The binder covers a helical surface on a DUF2294 family protein from a Solirubrobacterales bacterium, where leucines and aromatic rings lie among charged side chains. The starting design, an 87-residue minibinder, rests two helices against it. Every structure and binding outcome here is computed by a prediction model, not measured.

Target sequence: MTTMREWSEEHPNHRVLDRELITTRTQIDPRVEQSPPAPSPVLEIANVMVHLYKDAFGRGPTRTRAQFAGPDTLVVLLEDMMTVPERRLVALGEHRRVRTHRLFLQLATEDAKRSEVERILERRVLASVTGTDPRHDLATEVFQLEPRPSGRLGGESV

Starting binder sequence: DDDDDDDDDDDDDDERKRRFARLFMKDALFLLKLYEKSTDEEDKEAIIELFKQSNKAWVVVMGKKNPKPLSVEEFKKKVEEIEEEEQ

A model of the two together, with the target as the first chain:
Amino acid sequence: MTTMREWSEEHPNHRVLDRELITTRTQIDPRVEQSPPAPSPVLEIANVMVHLYKDAFGRGPTRTRAQFAGPDTLVVLLEDMMTVPERRLVALGEHRRVRTHRLFLQLATEDAKRSEVERILERRVLASVTGTDPRHDLATEVFQLEPRPSGRLGGESV
Amino acid sequence: DDDDDDDDDDDDDDERKRRFARLFMKDALFLLKLYEKSTDEEDKEAIIELFKQSNKAWVVVMGKKNPKPLSVEEFKKKVEEIEEEEQ
């Protein structure tokens, strides 16, 4: 405990760091870090969505986020996922056609997306909605989940 | 009682497949028009890749037993036919 605390010259002294303890990394208690070594479920869902989009469209989004909106709704935002031909069509004013193309392919991946969300969250998906805004290179997946029994410290509420 | 009607996923499976088949053909037509409008050869190659992805989606939704309405070779042939008509 006194290993790094001895900062200055003398001794008795300095907490150079509200218990920082010094190296920023060593401030982090390794035992705490070991407790949840795996990514959070929402981070895992975001990563899986990148892969599903890459498999379906040939290119995955470069920015993807997943978060809950209330206890039973999961929202995923996917950005920068348009392909070169799709961006070309948007530049030609055909963004509505691009949206229709994406809807078609998203219907083909619907079961895979649902299955991965159910696997990761261990909850049923009761309904899902997919939206795409080609002009802004944005897609969203919204999943309505079965309610959890109340009173649980739900692992997803972080 | 009308339970039958709003039914369900399984009885609606044939209807889902019919809707998907219509969307597949709309998607194929859209990709043909995009291919024809493209002057960049890399864009043309990417459009073929998009059509190949549509063919993969067909197998996922329709199953291997249902033949695709349009193969990659047939898609390219239709593009040639459209280009010849516009000459």
């Amino acid at each position: 405990m006194t290993t790094m605390r001895e900062w200055s010259e003398e001794h008795p002294n300095h907490r150079v760091l509200d218990r920082e303890l010094i190296t920023t990394r060593t401030q982090i208690d390794p035992r705490v870090e070991q407790s949840p070594p795996a990514p959070s479920p929402v981070l895992e869902i975001a990563n899986v969505m990148v892969h599903l989009y890459k498999d379906a469209f040939g290119r995955g989004p470069t920015r993807t986020r997943a978060q809950f909106a209330g206890p039973d709704t999961l929202v995923v935002l996917l950005e920068d996922m348009m392909t070169v031909p799709e961006r070309r069509l948007v530049a030609l004013g055909e963004h509505r056609r691009v949206r229709t193309h994406r809807l078609f392919l998203q219907l083909a991946t619907e079961d895979a997306k649902r299955s991965e969300v159910e696997r990761i969250l261990e909850r049923r998906v009761l309904a899902s909605v997919t939206g795409t805004d080609p002009r802004h290179d944005l897609a969203t997946e919204v999943f309505q989940l079965e309610p959890r029994p109340s009173g649980r410290l739900g692992g997803e509420s972080v | 009682d009308d339970d039958d009607d709003d039914d369900d996923d399984d009885d609606d499976d044939d209807e889902r497949k019919r809707r998907f088949a219509r969307l597949f053909m709309k998607d194929a037509l859209f990709l043909l028009k995009l291919y024809e409008k493209s002057t960049d050869e890399e864009d043309k190659e990417a459009i073929i890749e998009l059509f190949k992805q549509s063919n993969k989606a067909w197998v996922v939704v329709m199953g291997k037993k249902n033949p695709k309405p349009l193969s990659v070779e047939e898609f390219k042939k239709k593009v040639e036919e459209i280009e010849e008509e516009e000459q």

Each step alters the current lead, the best design so far, and is compared with it. Substitutions are always in the binder.

## Step 1: F30W

What does F30W, a larger ring in helix 1, do?

Result: Computed binding goes up sharply, and Trp30 joins the current lead. Phe30 touches only the target's Arg97, whereas tryptophan also reaches Leu89, Val98 and His101 and hydrogen-bonds to Glu94. This broader fit apparently outweighs the loss of binder Lys37's salt bridge to Glu94.

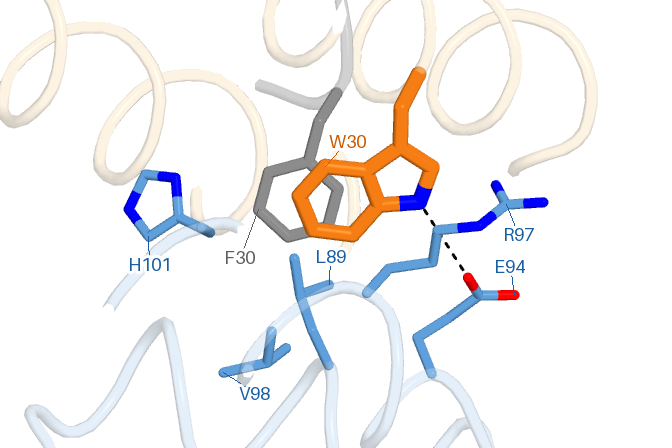
F30W, with the old side chain gray, the new one orange, and target Leu89, Glu94, Arg97, Val98 and His101 blue. Throughout, dashed lines are the polar contacts of just the one model drawn; the discussion ignores those that don't recur across predictions.

## Step 2: L50D

How does L50D, in helix 2, fare?

Result: It falls far behind in the prediction and is dropped. Leu50 nestles among the target's Pro85, Glu86, Leu89 and His101; with aspartate, the binder has no reliable placement. Burying a negative charge beside Glu86 is probably costly.

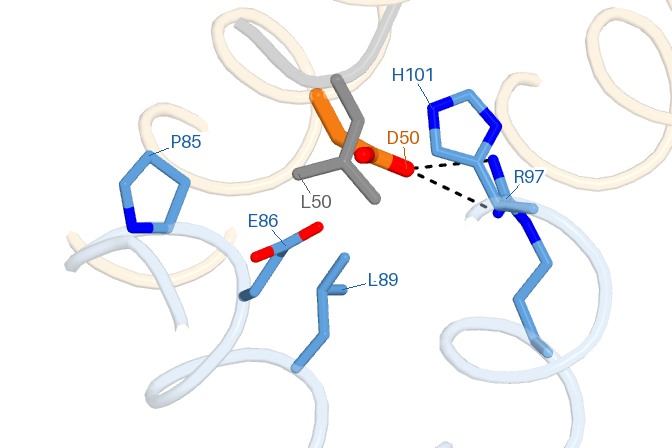
L50D with target Pro85, Glu86, Leu89 and His101.

## Step 3: D40Q and S54V

What follows from D40Q, in the loop between the helices, with S54V in helix 2?

Result: Computed binding holds about level, so the current lead stays. Gln40 gives up aspartate's salt bridge to target Arg88, while Val54 keeps serine's contact with target Phe104 and adds Leu105. The effects may cancel, or both may be small.

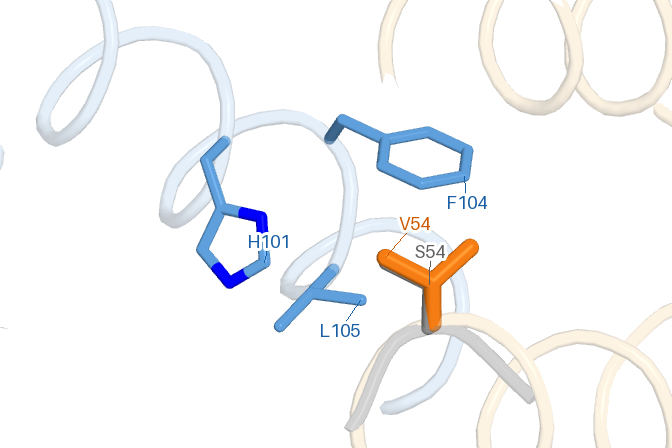
S54V with target His101, Phe104 and Leu105.

## Step 4: L34N

How does helix 1 respond to L34N?

Result: Computed binding drops steeply, and Leu34 stays. Leucine lies against the target's Leu89 and Glu94, but the asparagine variant cannot be placed with confidence. A polar amide is probably a poor partner for Leu89.

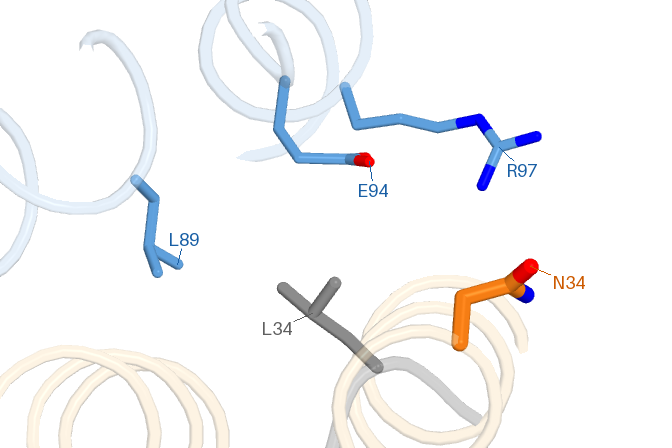
L34N, laid onto the earlier design's pose, with target Leu89, Glu94 and Arg97.

## Step 5: F20H and Q53D

What happens with F20H in helix 1 and Q53D in helix 2?

Result: The pair comes out far behind in the prediction and is discarded. His20 keeps target Leu107 but loses Phe104. Asp53 still touches target Leu105 but lacks glutamine's hydrogen bonds to Glu86, His101 and the Phe57 backbone. Binder Ser54 trades its Phe104 contact for a hydrogen bond to His101. Either substitution could be responsible.

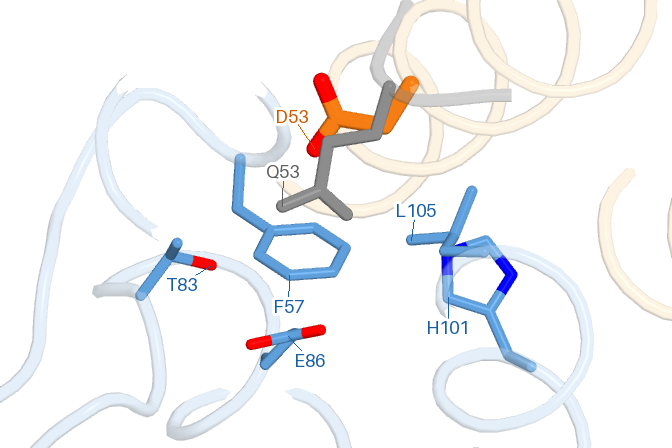
Q53D with target Phe57, Glu86, His101 and Leu105.

## Step 6: L34F

What about a ring in helix 1, with L34F?

Result: Computed binding goes down heavily, so leucine remains. Phe34 touches the same target residues, Leu89 and Glu94, but its binder neighbors suffer: Trp30 loses Val98 and the Glu94 hydrogen bond, and Ile47 loses Leu89. Together with L34N, this suggests the site needs both leucine's nonpolar character and its size.

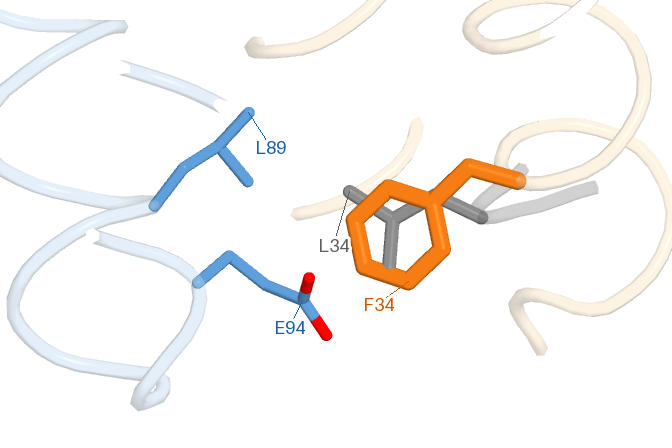
L34F with target Leu89 and Glu94.

## Step 7: I47L and V61R

How do I47L and V61R, both in helix 2, compare with the current lead?

Result: They come out behind in the prediction and are not kept. Leu47 touches target Leu89 as isoleucine does. Arg61 retains valine's contact with target Ala108 and hydrogen-bonds to the Leu107 backbone. Binder Phe20 gains target Ala108, and binder Lys56 and Ala57 gain target Phe57. However, Trp30 loses Leu89, Val98 and its Glu94 hydrogen bond, which may matter more.

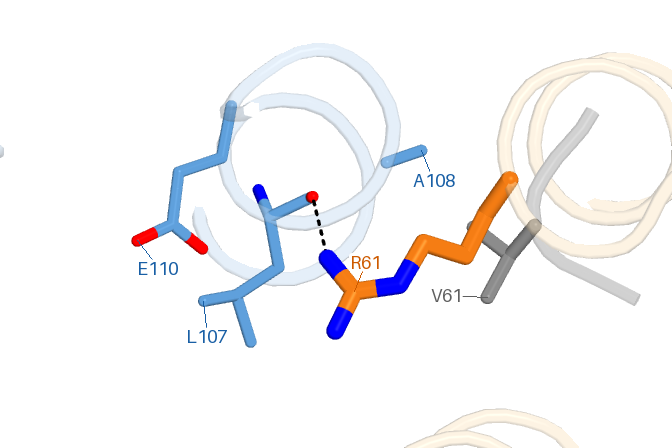
V61R with target Leu107, Ala108 and Glu110.

## Step 8: D40E and L50E

What comes of D40E in the loop and L50E in helix 2?

Result: Computed binding falls a long way, and both are dropped. No dependable arrangement emerges to replace Asp40's salt bridge to target Arg88 or Leu50's contacts around Pro85. D40E preserves the charge, so the earlier L50D result makes Glu50 the likelier cause.

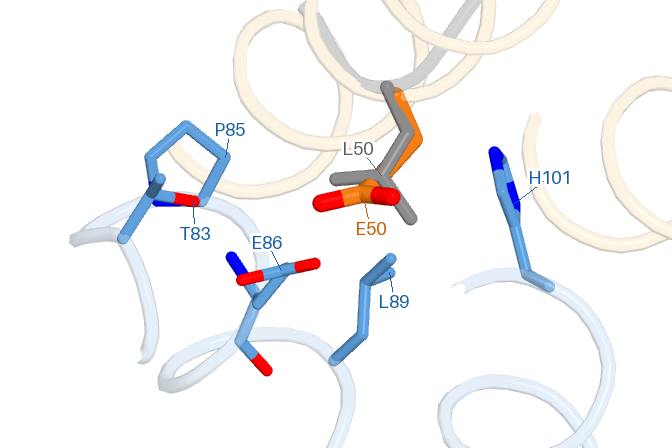
L50E with target Pro85, Glu86, Leu89 and His101.

## Step 9: D27F and E42K

Where do D27F in helix 1 and E42K in helix 2 leave the design?

Result: It comes out ahead in the prediction, and both substitutions enter the current lead. Phe27 gives up aspartate's hydrogen bond to target His101, still touches His101 and Phe104, and adds Thr100. Lys42 lies against target Arg88, as glutamate does. Binder Ser54 leaves Phe104 and replaces Gln53 as a hydrogen-bond partner of His101. A ring plausibly suits these aromatic neighbors, but neither substitution is tested alone.

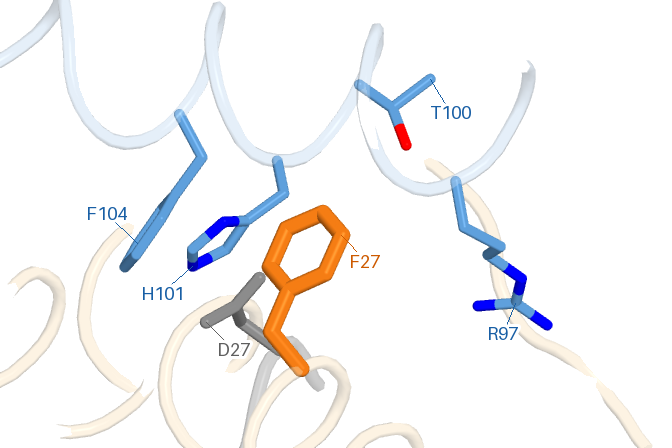
D27F with target Thr100, His101 and Phe104.

## Step 10: E45K and L50V

What do E45K and L50V do in helix 2?

Result: Computed binding is essentially unchanged, and the current lead stands. Position 45 makes no lasting target contact either way. Val50 loses target His101 but keeps Pro85, Glu86 and Leu89, suggesting that a smaller nonpolar side chain can serve here.

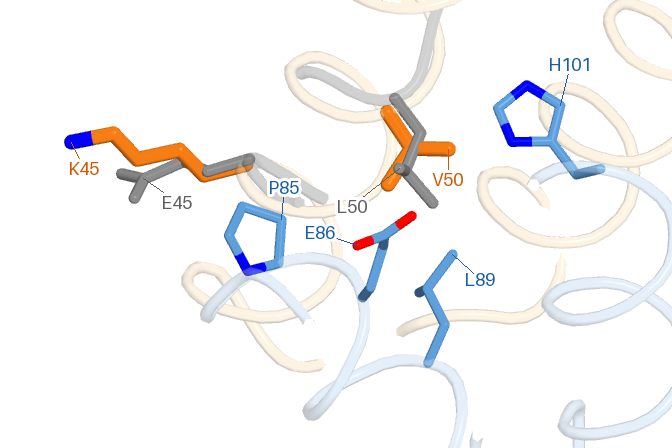
L50V and E45K with target Pro85, Glu86, Leu89 and His101.

## Step 11: F24V

What is the effect of F24V in helix 1?

Result: Computed binding plunges, so Phe24 stays. Its ring meets target Phe104, and with valine the binder's position becomes uncertain. Valine may be too short to fill that space.

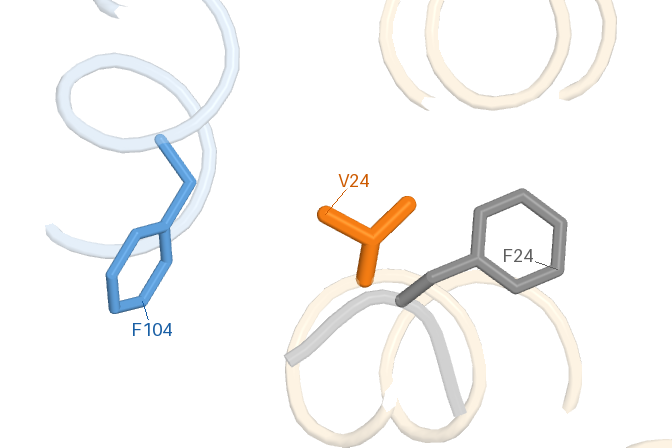
F24V with target Phe104.

## Step 12: F20E

How does F20E, near the start of helix 1, turn out?

Result: It trails far behind in the prediction and is set aside. Glu20 keeps target Phe104 but loses Leu107, and the binder shifts. Its Phe27 leaves Thr100 and Phe104, and Trp30 touches Glu94 without hydrogen-bonding. New hydrogen bonds, from Lys42's backbone to target Arg88 and Gln53 to target Thr83, do not compensate. A charge seems ill suited to this hydrophobic patch.

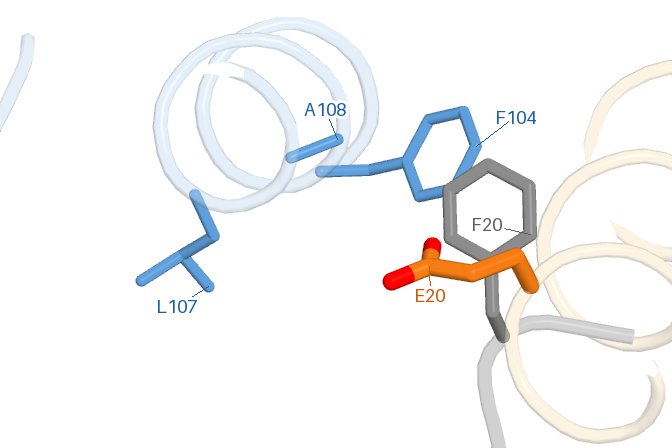
F20E with target Phe104, Leu107 and Ala108.

## Step 13: Q53T and N66K

What results from Q53T in helix 2 with N66K in the following loop?

Result: Computed binding goes far down, and neither is kept. Thr53 touches target Leu105 as glutamine does, and position 66 has no stable target contact either way. Farther off, binder Trp30 loses Val98 and His101, and Leu34 loses Glu94. The substituted residues' own contacts do not explain this.

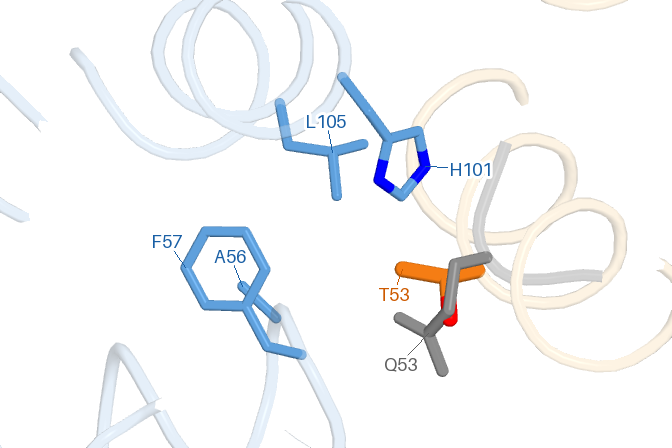
Q53T with target Phe57, His101 and Leu105.

## Step 14: D4L and F24V

Does F24V behave differently alongside D4L, in the acidic N-terminal tail?

Result: This pair also lands far behind in the prediction and is dropped. Asp4 has no regular target contact, Phe24 rests on target Phe104, and the variant finds no convincing placement. F24V alone is enough to produce that outcome, so little is learned about D4L.

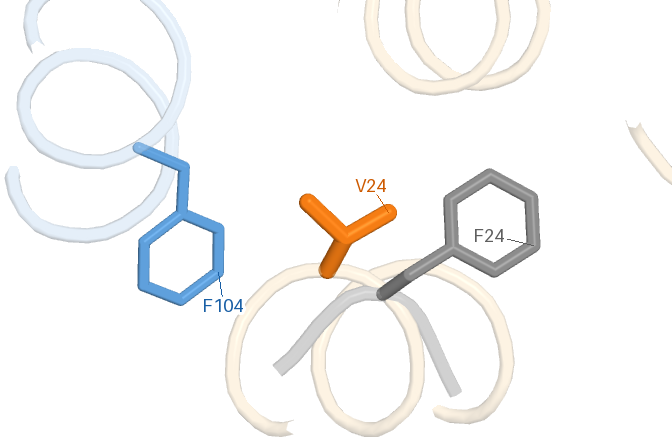
F24V with target Phe104.

## Step 15: L50V and V61F

How does L50V fare with V61F, farther along helix 2?

Result: Computed binding declines sharply, leaving the current lead in place. Val50 loses target Glu86, and Phe61 meets Leu107 instead of Ala108. Binder Leu23, Phe27 and Ala57 gain Thr100, Arg97 and Phe104 respectively, but Trp30 loses Leu89, Val98 and His101. Since L50V is tolerated in step 10, the bulky Phe61 is the likelier cause.

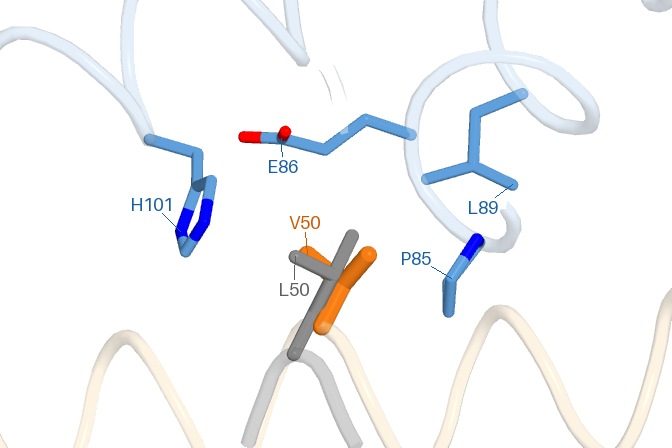
L50V with target Pro85, Glu86, Leu89 and His101.

## Step 16: Q53T

What does Q53T do by itself?

Result: It comes out behind in the prediction, so Gln53 stays. Threonine keeps target Leu105 and even adds Phe57, so the contacts leave the loss unexplained. The larger drop in step 13 suggests that N66K adds a cost there.

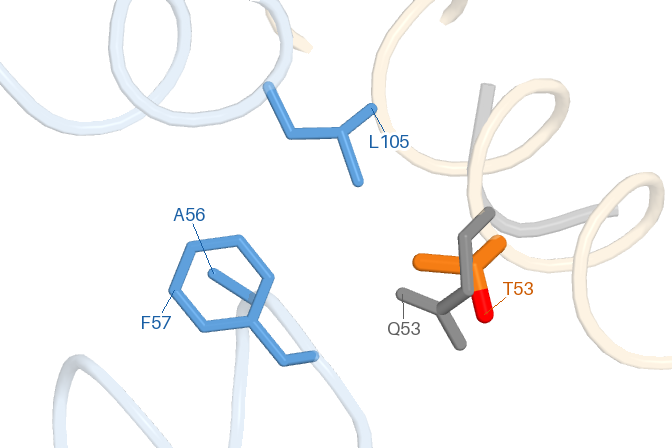
Q53T with target Ala56, Phe57 and Leu105.

## Step 17: P67E

What happens with P67E, in the loop after helix 2?

Result: Computed binding goes down greatly, and proline is retained. Pro67 makes no persistent target contact, yet the variant has no trustworthy placement. Contacts cannot explain this; proline's rigidity may support the binder's fold.

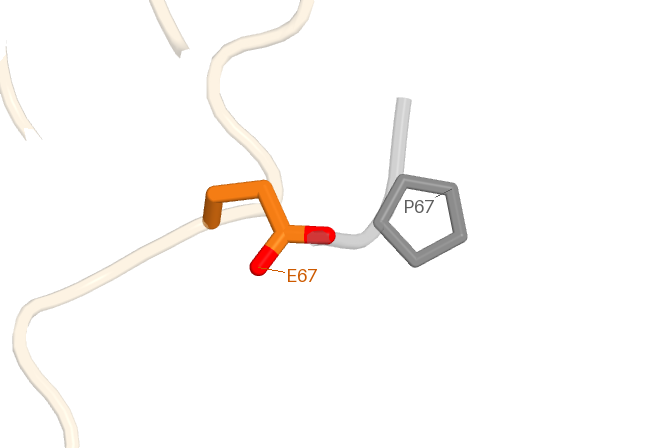
P67E laid onto the earlier design's pose, with no target residue close enough to draw.

## Step 18: F27H

How does F27H, a polar ring in helix 1, compare?

Result: It comes out far behind in the prediction and is not adopted. His27 keeps target His101 and Phe104 but loses Thr100. Both it and binder Gln53 gain hydrogen bonds to His101, while Trp30 loses Leu89, Val98 and its bond to Glu94. Nonpolar packing here appears to be worth more than hydrogen bonding.

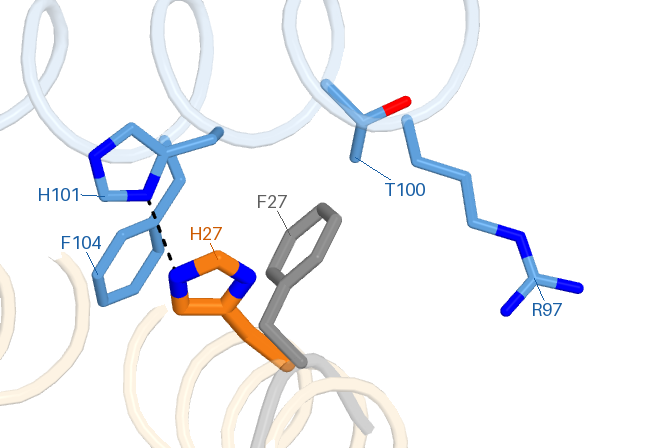
F27H with target Thr100, His101 and Phe104.

## What this target wants

The best design overall comes from step 9. It carries F30W, D27F and E42K, and finishes far ahead of the start in the prediction.

Final binder sequence: DDDDDDDDDDDDDDERKRRFARLFMKFALWLLKLYEKSTDEKDKEAIIELFKQSNKAWVVVMGKKNPKPLSVEEFKKKVEEIEEEEQ

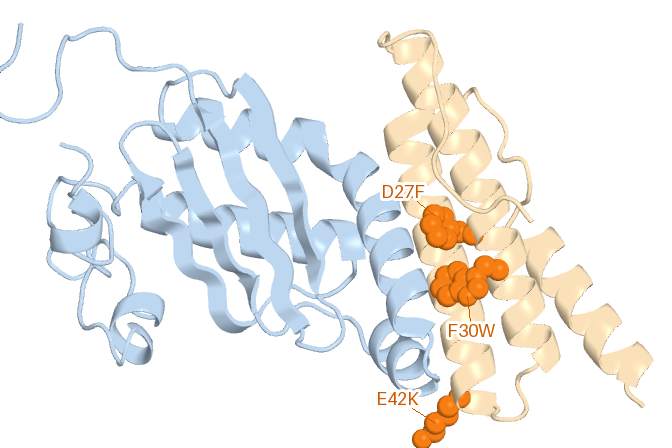
The whole final complex, with the target pale blue, the binder pale orange and the side chains that differ from the start as orange spheres.

The predictions favor phenylalanines at binder positions 20, 24 and 27, gathered around target Phe104. They favor tryptophan at 30, spanning Leu89, Arg97, Val98 and His101 and hydrogen-bonding to Glu94; many weaker variants disturb this fit. Position 34 does best with leucine, and 50 needs a nonpolar side chain near Pro85 and Leu89. Gln53 beside Leu105, a compact Val61 against Ala108, and Pro67 are worth keeping. Salt bridges from binder Asp40 and Asp43 to Arg88, and from Arg16 to Glu110, line the edges, though Asp40's appears dispensable.

The predictions disfavor acids at 20 and 50, histidine at 27, valine at 24, a polar or bulkier residue at 34, and probably large side chains at 61.